# Fitting a helical minibinder to an LprI-domain protein from Mesorhizobium

A surface of exposed aromatic rings and methionines, interspersed with amides and acids, asks a binder to cover greasy side chains without stranding the polar groups beside them. That is the problem posed by this largely helical site on the lysozyme inhibitor LprI N-terminal domain-containing protein from Mesorhizobium. Every structure and outcome here comes from computational prediction, and none from a bench experiment.

Target sequence: MIRFWTKVMAAAFVALLPTQKAISGGSDDVRANCADDWPNNYQMQEFCIQQQQGAAATVSRYISQPLAGAEKDVMLQCANDWQLQRGYNWQMVLFCFEQQNAARKRLGK

Starting binder sequence: DKKIKNLILKIQYLIKQARKLIKKIEERASEKLSEEVKRIESEVEKIKKKVEDIIEQGDYDEEIFEDYIEELKDFLEELLSIWQEVKKQ

Co-folded model of the target and the binder:
């Protein structure tokens, strides 16, 4: 009997939480990404940087504590979804996490 | 479908930020500046309603959502400018 089964090995993508090092060392990335988002508008760049730094600090506080399994999965998904070529969109990571985690709790999960 | 979900989430975030600035402005602004902000508030709420209608009908179009994002970013620029004016008062 001839076996035609060829297993296609899917590459395993390991979603990782942002590390404290990535958060604390990311201020140059935040500045660069905000400049890309708001070219020629320095007031908006300043606002963007302040909001990103505040969001990054809040994410840092969440991940400095042991996350429950389901809560950790939400943070992993949100960080993956809003990872940029350079660093993270911290505002969107945080907003995603808070929205999804609240919805998860409402569903009793 | 993941890109659409992320665009909707971004819109919801920008609306939240606009409402936050509007609230800060209205707490301190003169009557004239408060009237200017109410025009922007009306436009933001129209976008919210239009996005809700699109979601309900299921007529997802990435380009329409991206256009709303750019419009909301323009409103955030206006609101931040007004907020800086209020802080000078």
């Amino acid at each position: 009997m001839i076996r035609f089964w060829t297993k296609v090995m899917a590459a395993a993508f390991v979603a990782l939480l942002p590390t404290q090092k990535a958060i604390s060392g990311g201020s140059d990335d935040v500045r660069a990404n905000c400049a890309d988002d708001w070219p020629n508008n320095y007031q908006m760049q300043e606002f963007c940087i302040q909001q990103q730094q505040g969001a990054a600090a809040t994410v840092s506080r969440y991940i400095s504590q042991p996350l429950a399994g389901a809560e950790k999965d939400v943070m992993l998904q949100c960080a993956n979804d809003w990872q940029l070529q350079r660093g993270y969109n911290w505002q969107m990571v945080l907003f995603c996490f808070e929205q999804q985690n609240a919805a998860r709790k409402r569903l009793g999960k | 479908d993941k890109k659409i979900k992320n665009l909707i989430l971004k819109i919801q975030y920008l609306i939240k930020q606009a409402r936050k600035l509007i609230k800060k402005i209205e707490e301190r602004a003169s009557e004239k500046l408060s009237e200017e902000v109410k025009r922007i508030e009306s436009e933001v709420e129209k976008i919210k309603k239009k996005v809700e209608d699109i979601i309900e009908q299921g007529d997802y179009d990435e380009e329409i959502f991206e256009d709303y994002i750019e419009e909301l970013k323009d409103f955030l620029e206006e609101l931040l400018s007004i907020w800086q004016e209020v802080k000078k008062q």

The 89-residue binder engages the target with two helices. Helix 1 runs past the target's Asp81, Trp82, Gln91, Met92, Phe95 and Cys96 and reaches Gln51, while helix 3 faces its Trp38, Asn41, Gln43, Met44 and Phe47. Each variant is made from, and compared with, the working design, meaning the best one so far. All changes are in the binder.

## L9R, Q12L and K73R

On helix 1, the binder's Leu9 rests against the target's Trp82, Met92, Phe95 and Cys96, and its Gln12 against Phe95. Lys73, on helix 3, lies on the target's Trp38. With all three replaced, predicted affinity falls sharply, and the changes are dropped. No reliable binding arrangement emerges. Forcing arginine's charge into the nonpolar surroundings of position 9 is a plausible cause, though the other changes may contribute.

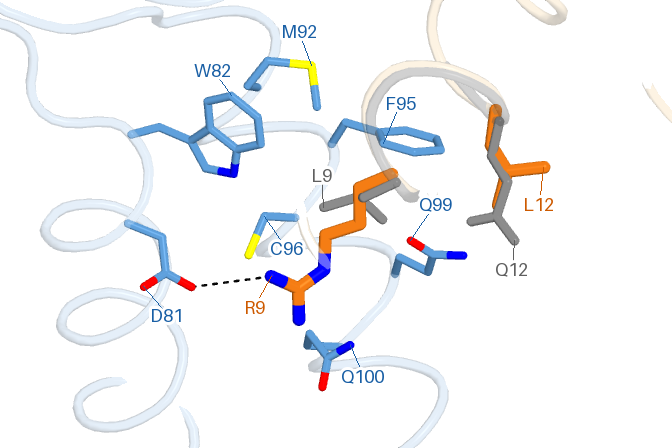
L9R and Q12L near the target's Trp82, Met92, Phe95 and Cys96, with old side chains gray, new ones orange and target residues blue. Each close-up shows one of several predicted models, with close polar atoms joined by dashes; a bond that most other predictions lack is treated as absent in the text.

## K73A

Here the binder's Lys73, which lies against the target's Trp38, is cut back to a methyl group. This is predicted to weaken binding, so lysine stays. Ala73 only grazes the ring, suggesting that lysine's long hydrocarbon stem provides useful cover for the tryptophan.

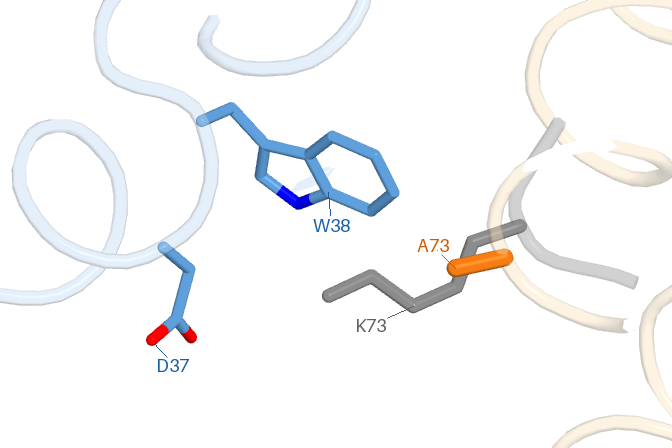
K73A beside the target's Asp37 and Trp38.

## Y13T, K73I and L80W

The binder's Tyr13 hydrogen-bonds to the target's Gln91 and leans on Gln91, Met92 and Phe95. Lys73 covers the target's Trp38, and Leu80 sits against its Gln43, Met44 and Phe47. Predicted binding is much weaker for this variant, which is set aside. The complex cannot be modelled with confidence. Threonine probably lacks tyrosine's reach and tryptophan may crowd position 80, but the individual effects cannot be separated.

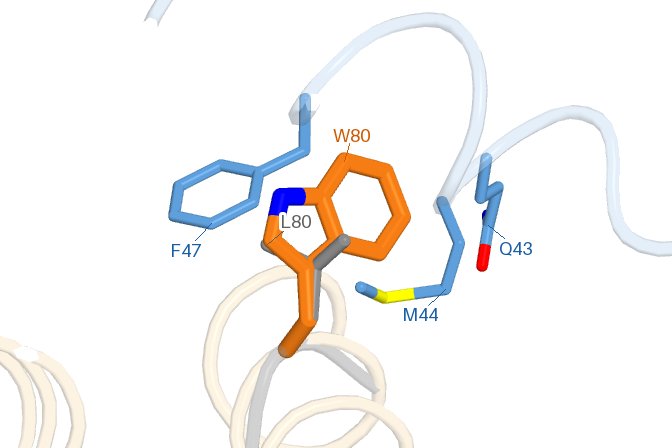
L80W, with the variant laid onto the earlier design's pose, near the target's Gln43, Met44 and Phe47.

## L9I, Y13H and K73N

This variant alters the binder's Leu9, in the target's Trp82–Phe95 cluster, along with Tyr13 at the target's Gln91 and Lys73 on its Trp38. The combination is predicted to diminish binding and is not kept.

The binder docks differently. Ile9 now meets the target's Gln43, Met44 and Phe47; His13 touches Phe47, Cys48 and Gln91, hydrogen-bonding to the last; and Asn73 just brushes Phe95. Helix 1 has moved onto the patch that helix 3 occupied, so the original side chains may together help specify the orientation.

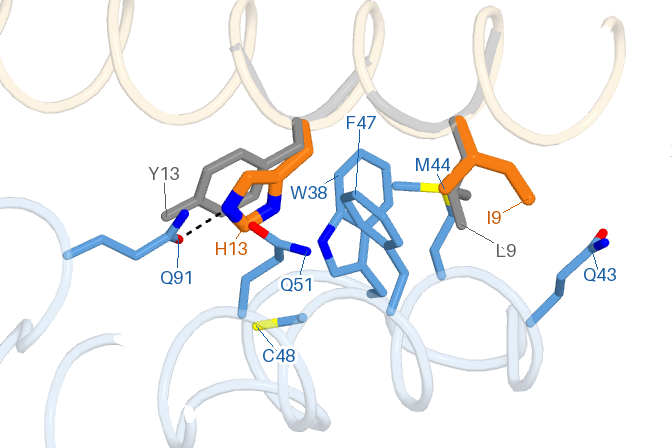
Y13H and L9I, with the old binder laid onto the new pose, near the target's Gln43, Met44, Phe47, Cys48 and Gln91.

## Q17N

The binder's Gln17, on helix 1, hydrogen-bonds to the target's Gln51. Asparagine offers the same amide on a chain one methylene shorter. Predicted affinity drops steeply, and glutamine is retained. The pose shifts, leaving Asn17 against the target's Met92. The shorter chain presumably cannot span the gap to Gln51, a link that may help hold the helix in register.

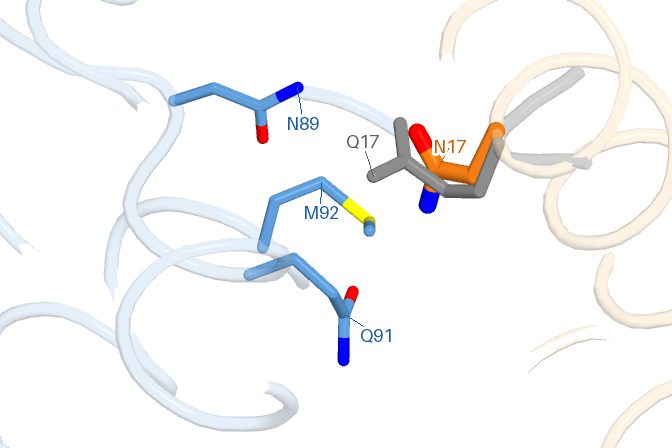
Q17N, with the old binder laid onto the new pose, near the target's Asn89, Gln91 and Met92.

## N6R, K73L and L76A

The binder's Asn6 touches the target's Trp82 from helix 1. On helix 3, Lys73 covers the target's Trp38 and Leu76 makes glancing contact with its Met44. Together these changes are predicted to weaken binding greatly, and none is adopted. There is no trustworthy pose to inspect. Shortening two neighbors on helix 3 could thin its packing, but Arg6 cannot be ruled out as a cause.

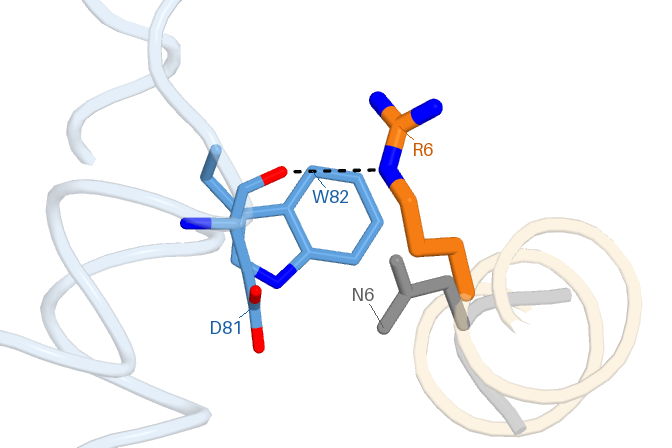
N6R beside the target's Asp81 and Trp82.

## L80V

The binder's Leu80 sits on helix 3 against the target's Gln43, Met44 and Phe47. Valine is also nonpolar, but one carbon smaller. The change is predicted to boost binding substantially, and this variant becomes the working design.

Val80 keeps the same partners. The binder's Leu76 now settles onto the target's Met44, while Glu77 gives up its hydrogen bond to the target's Asn41. A smaller side chain probably lets helix 3 seat more snugly, with better packing outweighing the lost polar contact.

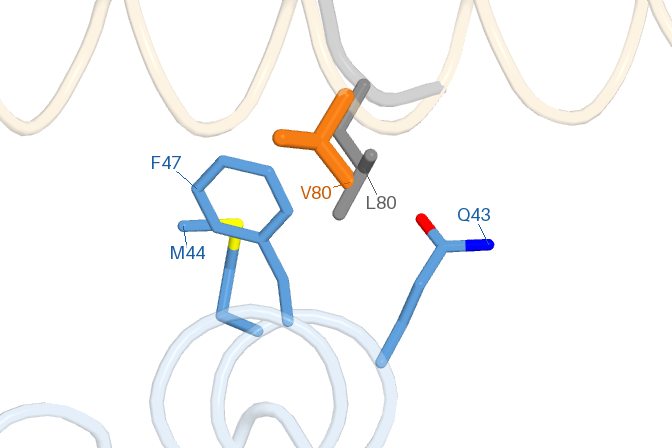
L80V against the target's Gln43, Met44 and Phe47.

## L76Y

The binder's Leu76, now resting on the target's Met44, is exchanged for a larger aromatic residue. Predicted binding becomes far weaker, so leucine remains.

Tyr76 reaches both Met44 and Phe47 of the target, and the binder's Glu77 recovers its bond to Asn41. However, Gln17 loses the target's Gln51, and Val80 loses its Gln43. The ring seems to act as a wedge, gaining local contact while disturbing both helices.

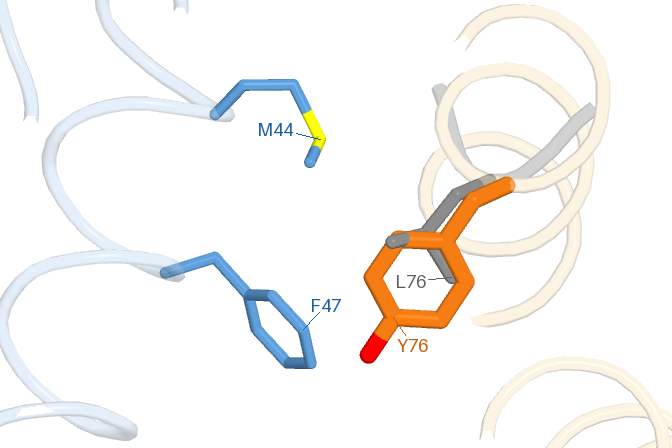
L76Y beside the target's Met44 and Phe47.

## K5R, N6K and L9M

All three positions are on helix 1. The binder's Lys5 has no lasting contact, Asn6 touches the target's Trp82, and Leu9 lies among its Trp82, Met92, Phe95 and Cys96. Predicted affinity rises, and the three changes join L80V in the working design.

Arg5 still has no regular partner. Lys6 keeps Trp82 and adds a hydrogen bond to the backbone of the target's Asp81, while Met9 keeps all of leucine's neighbors. The new bond may help, as may methionine's flexible, unbranched chain, but neither change is tested alone.

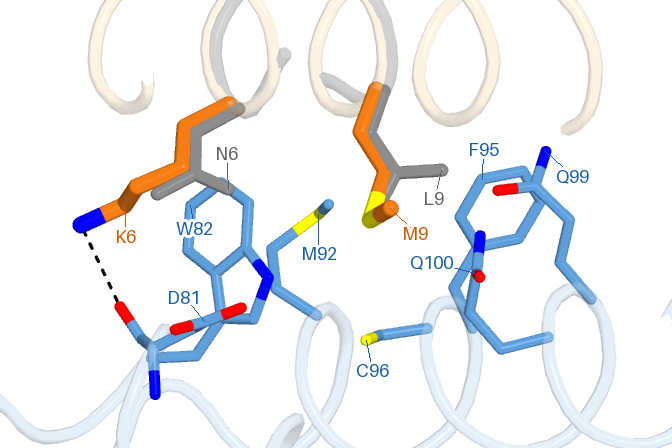
L9M and N6K near the target's Asp81, Trp82, Met92, Phe95 and Cys96.

## E77S

In the working design, the binder's Glu77 lies against the target's Trp38 and Met44. Substituting serine leaves predicted binding essentially unchanged, and glutamate stays. Ser77 keeps Met44, lets go of Trp38 and hydrogen-bonds to the target's Asn41, apparently an even trade.

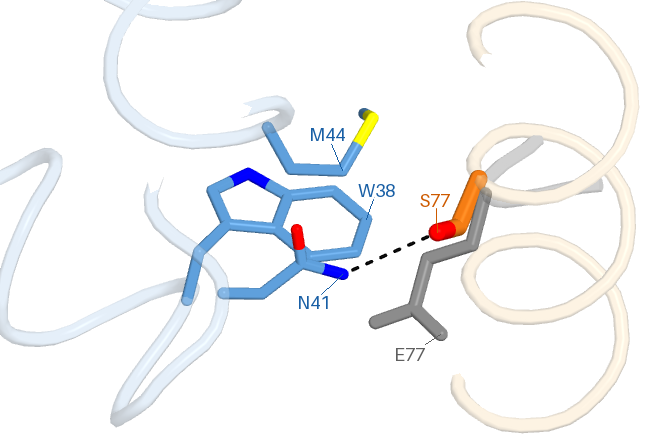
E77S near the target's Trp38, Asn41 and Met44.

## R28Y

The binder's Arg28, on helix 1, has no persistent contact with the target. With tyrosine there, predicted affinity holds level, and the change is not taken up. Tyr28 finds no partner either, probably because it lies too far from the interface.

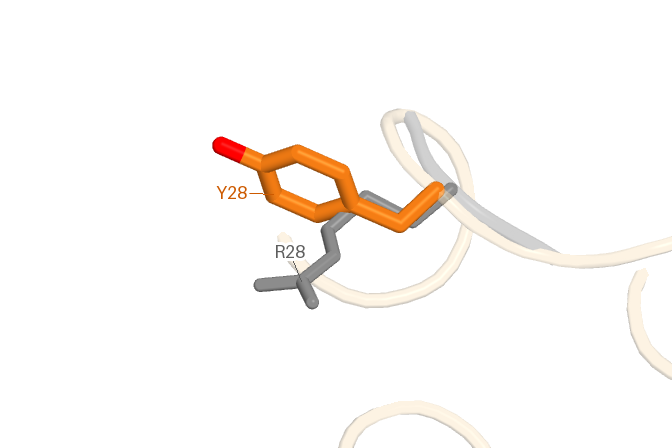
R28Y, with no target residue close enough to be drawn.

## V80T

The binder's Val80 contacts the target's Gln43, Met44 and Phe47. Threonine has nearly the same shape, with a hydroxyl replacing one methyl. This is predicted to diminish binding, so valine is kept.

Thr80 touches the same residues, but the binder's Leu76 slips off Met44. A hydroxyl is costly to take out of water beside methionine and phenylalanine, which suggests that this position needs nonpolar character as well as small size.

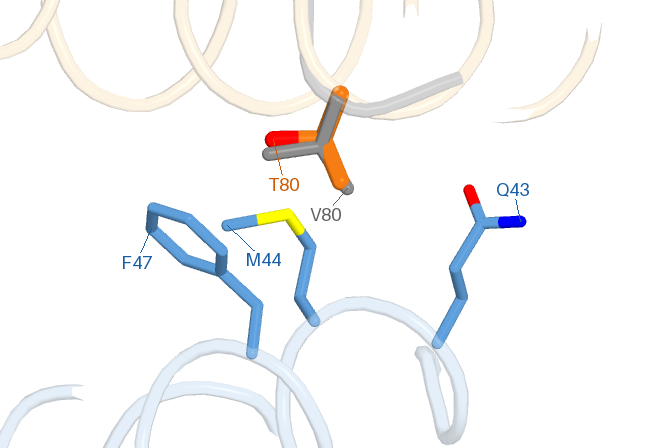
V80T against the target's Gln43, Met44 and Phe47.

## E77Q

This change neutralizes the binder's Glu77, the neighbor of the target's Trp38 and Met44, while preserving its length. Predicted binding is about as strong as before, and the working design stands. Gln77 bonds to the target's Asn41 and keeps Met44 but not Trp38, while the binder's Gln84 loses touch with the target's Gln43. The negative charge appears dispensable.

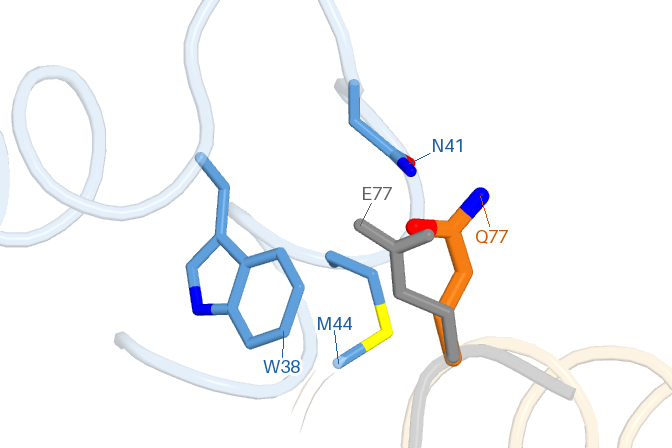
E77Q near the target's Trp38, Asn41 and Met44.

## K2Y

At the start of helix 1, the binder's Lys2 forms a salt bridge with the target's Asp81. Tyrosine makes little difference to predicted affinity and is not carried forward. Tyr2 both lies against Asp81 and hydrogen-bonds to it, which seems to compensate for the missing charge pair.

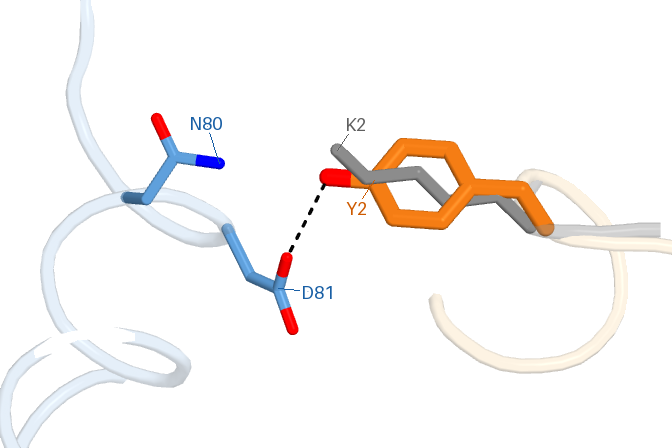
K2Y beside the target's Asn80 and Asp81.

## K10L

The binder's Lys10, on helix 1, leans on the target's Met92. Leucine replaces it with a shorter, wholly nonpolar side chain. Predicted binding is weaker, and lysine stays. The binder takes up another pose, with Leu10 on the target's Phe47. An added greasy group may favor a competing arrangement on a target with more than one nonpolar patch.

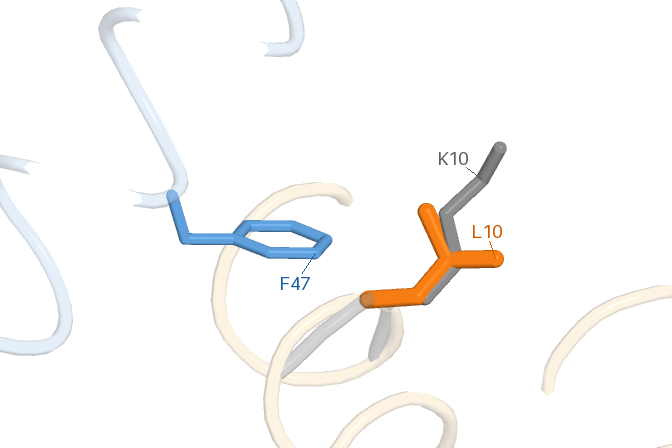
K10L, with the old binder laid onto the new pose, beside the target's Phe47.

## R5T

The binder's Arg5, on helix 1, has no stable partner on the target. Swapping it for threonine has no appreciable effect on predicted binding, so arginine remains. Thr5 likewise makes no consistent contact. This suggests that the earlier three-change gain owes more to position 6, position 9 or both.

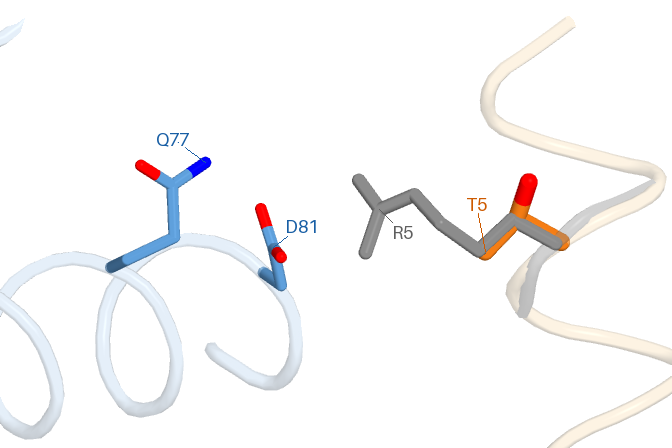
R5T near the target's Gln77 and Asp81.

## E77D

Aspartate keeps the charge of the binder's Glu77, which touches the target's Trp38 and Met44, on a shorter chain. Predicted affinity stays much the same, and glutamate is retained. Asp77 holds Met44 and exchanges Trp38 for a hydrogen bond to the target's Asn41, while the binder's Ser81 gains one to the target's Gln43. These extra bonds may simply offset the lost packing.

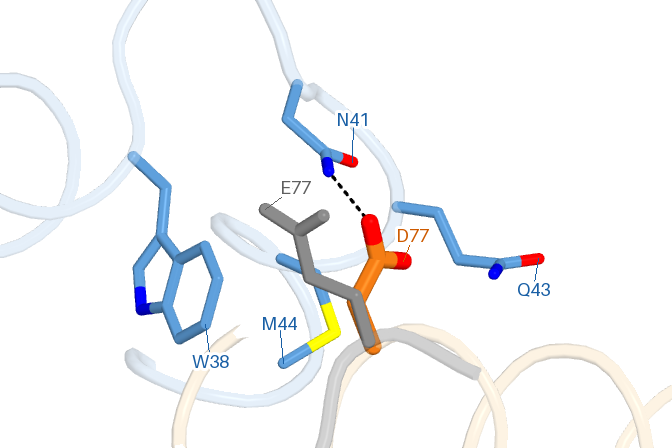
E77D near the target's Trp38, Asn41, Gln43 and Met44.

## The resulting design and what the target wants

The best design carries K5R, N6K, L9M and L80V. Its interface is modelled with confidence, and its predicted binding is far stronger than that of the starting binder.

Final binder sequence: DKKIRKLIMKIQYLIKQARKLIKKIEERASEKLSEEVKRIESEVEKIKKKVEDIIEQGDYDEEIFEDYIEELKDFLEELVSIWQEVKKQ

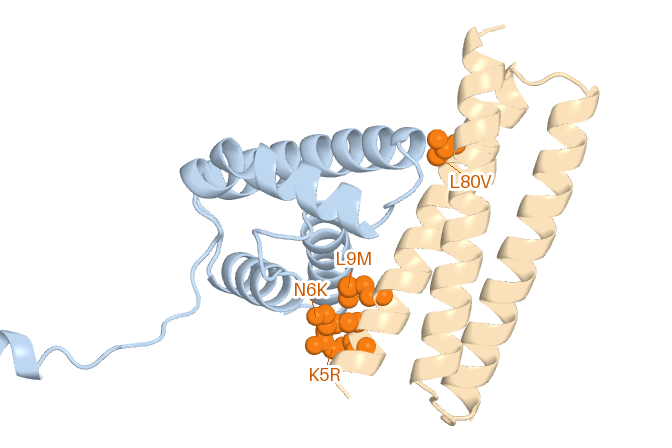
The whole final complex, with the target pale blue, the binder pale orange and the side chains that differ from the start as orange spheres.

On helix 1, the predictions favor a nonpolar residue at binder position 9 for the target's Trp82, Met92, Phe95 and Cys96. Methionine there, together with Lys6 reaching the target's Asp81 backbone, is the preferred combination. The binder's Tyr13 bonds to the target's Gln91 and joins Gln12 and Lys16 around Phe95, although none of these is tested alone. Position 17 favors glutamine's reach to the target's Gln51, and position 10 favors lysine over leucine beside Met92.

On helix 3, the predictions favor a small nonpolar side chain at position 80 for the target's Gln43, Met44 and Phe47, with valine ahead of both leucine and threonine. Leucine suits position 76 against Met44, and lysine's length suits position 73, where it covers the target's Trp38 and, in the final design, bonds to the Asp37 backbone. Binder positions 2, 5, 28 and 77 tolerate the replacements tried.

The predictions argue against shortening Gln17 or Lys73, adding aromatic bulk at 76, making 80 polar or putting leucine at 10. Charge at 9 and tryptophan at 80 are also suspect, though each appears only alongside other changes. Overall, they favor side chains sized to let both helices seat together, since a new local contact is worth little if it displaces the rest of the interface.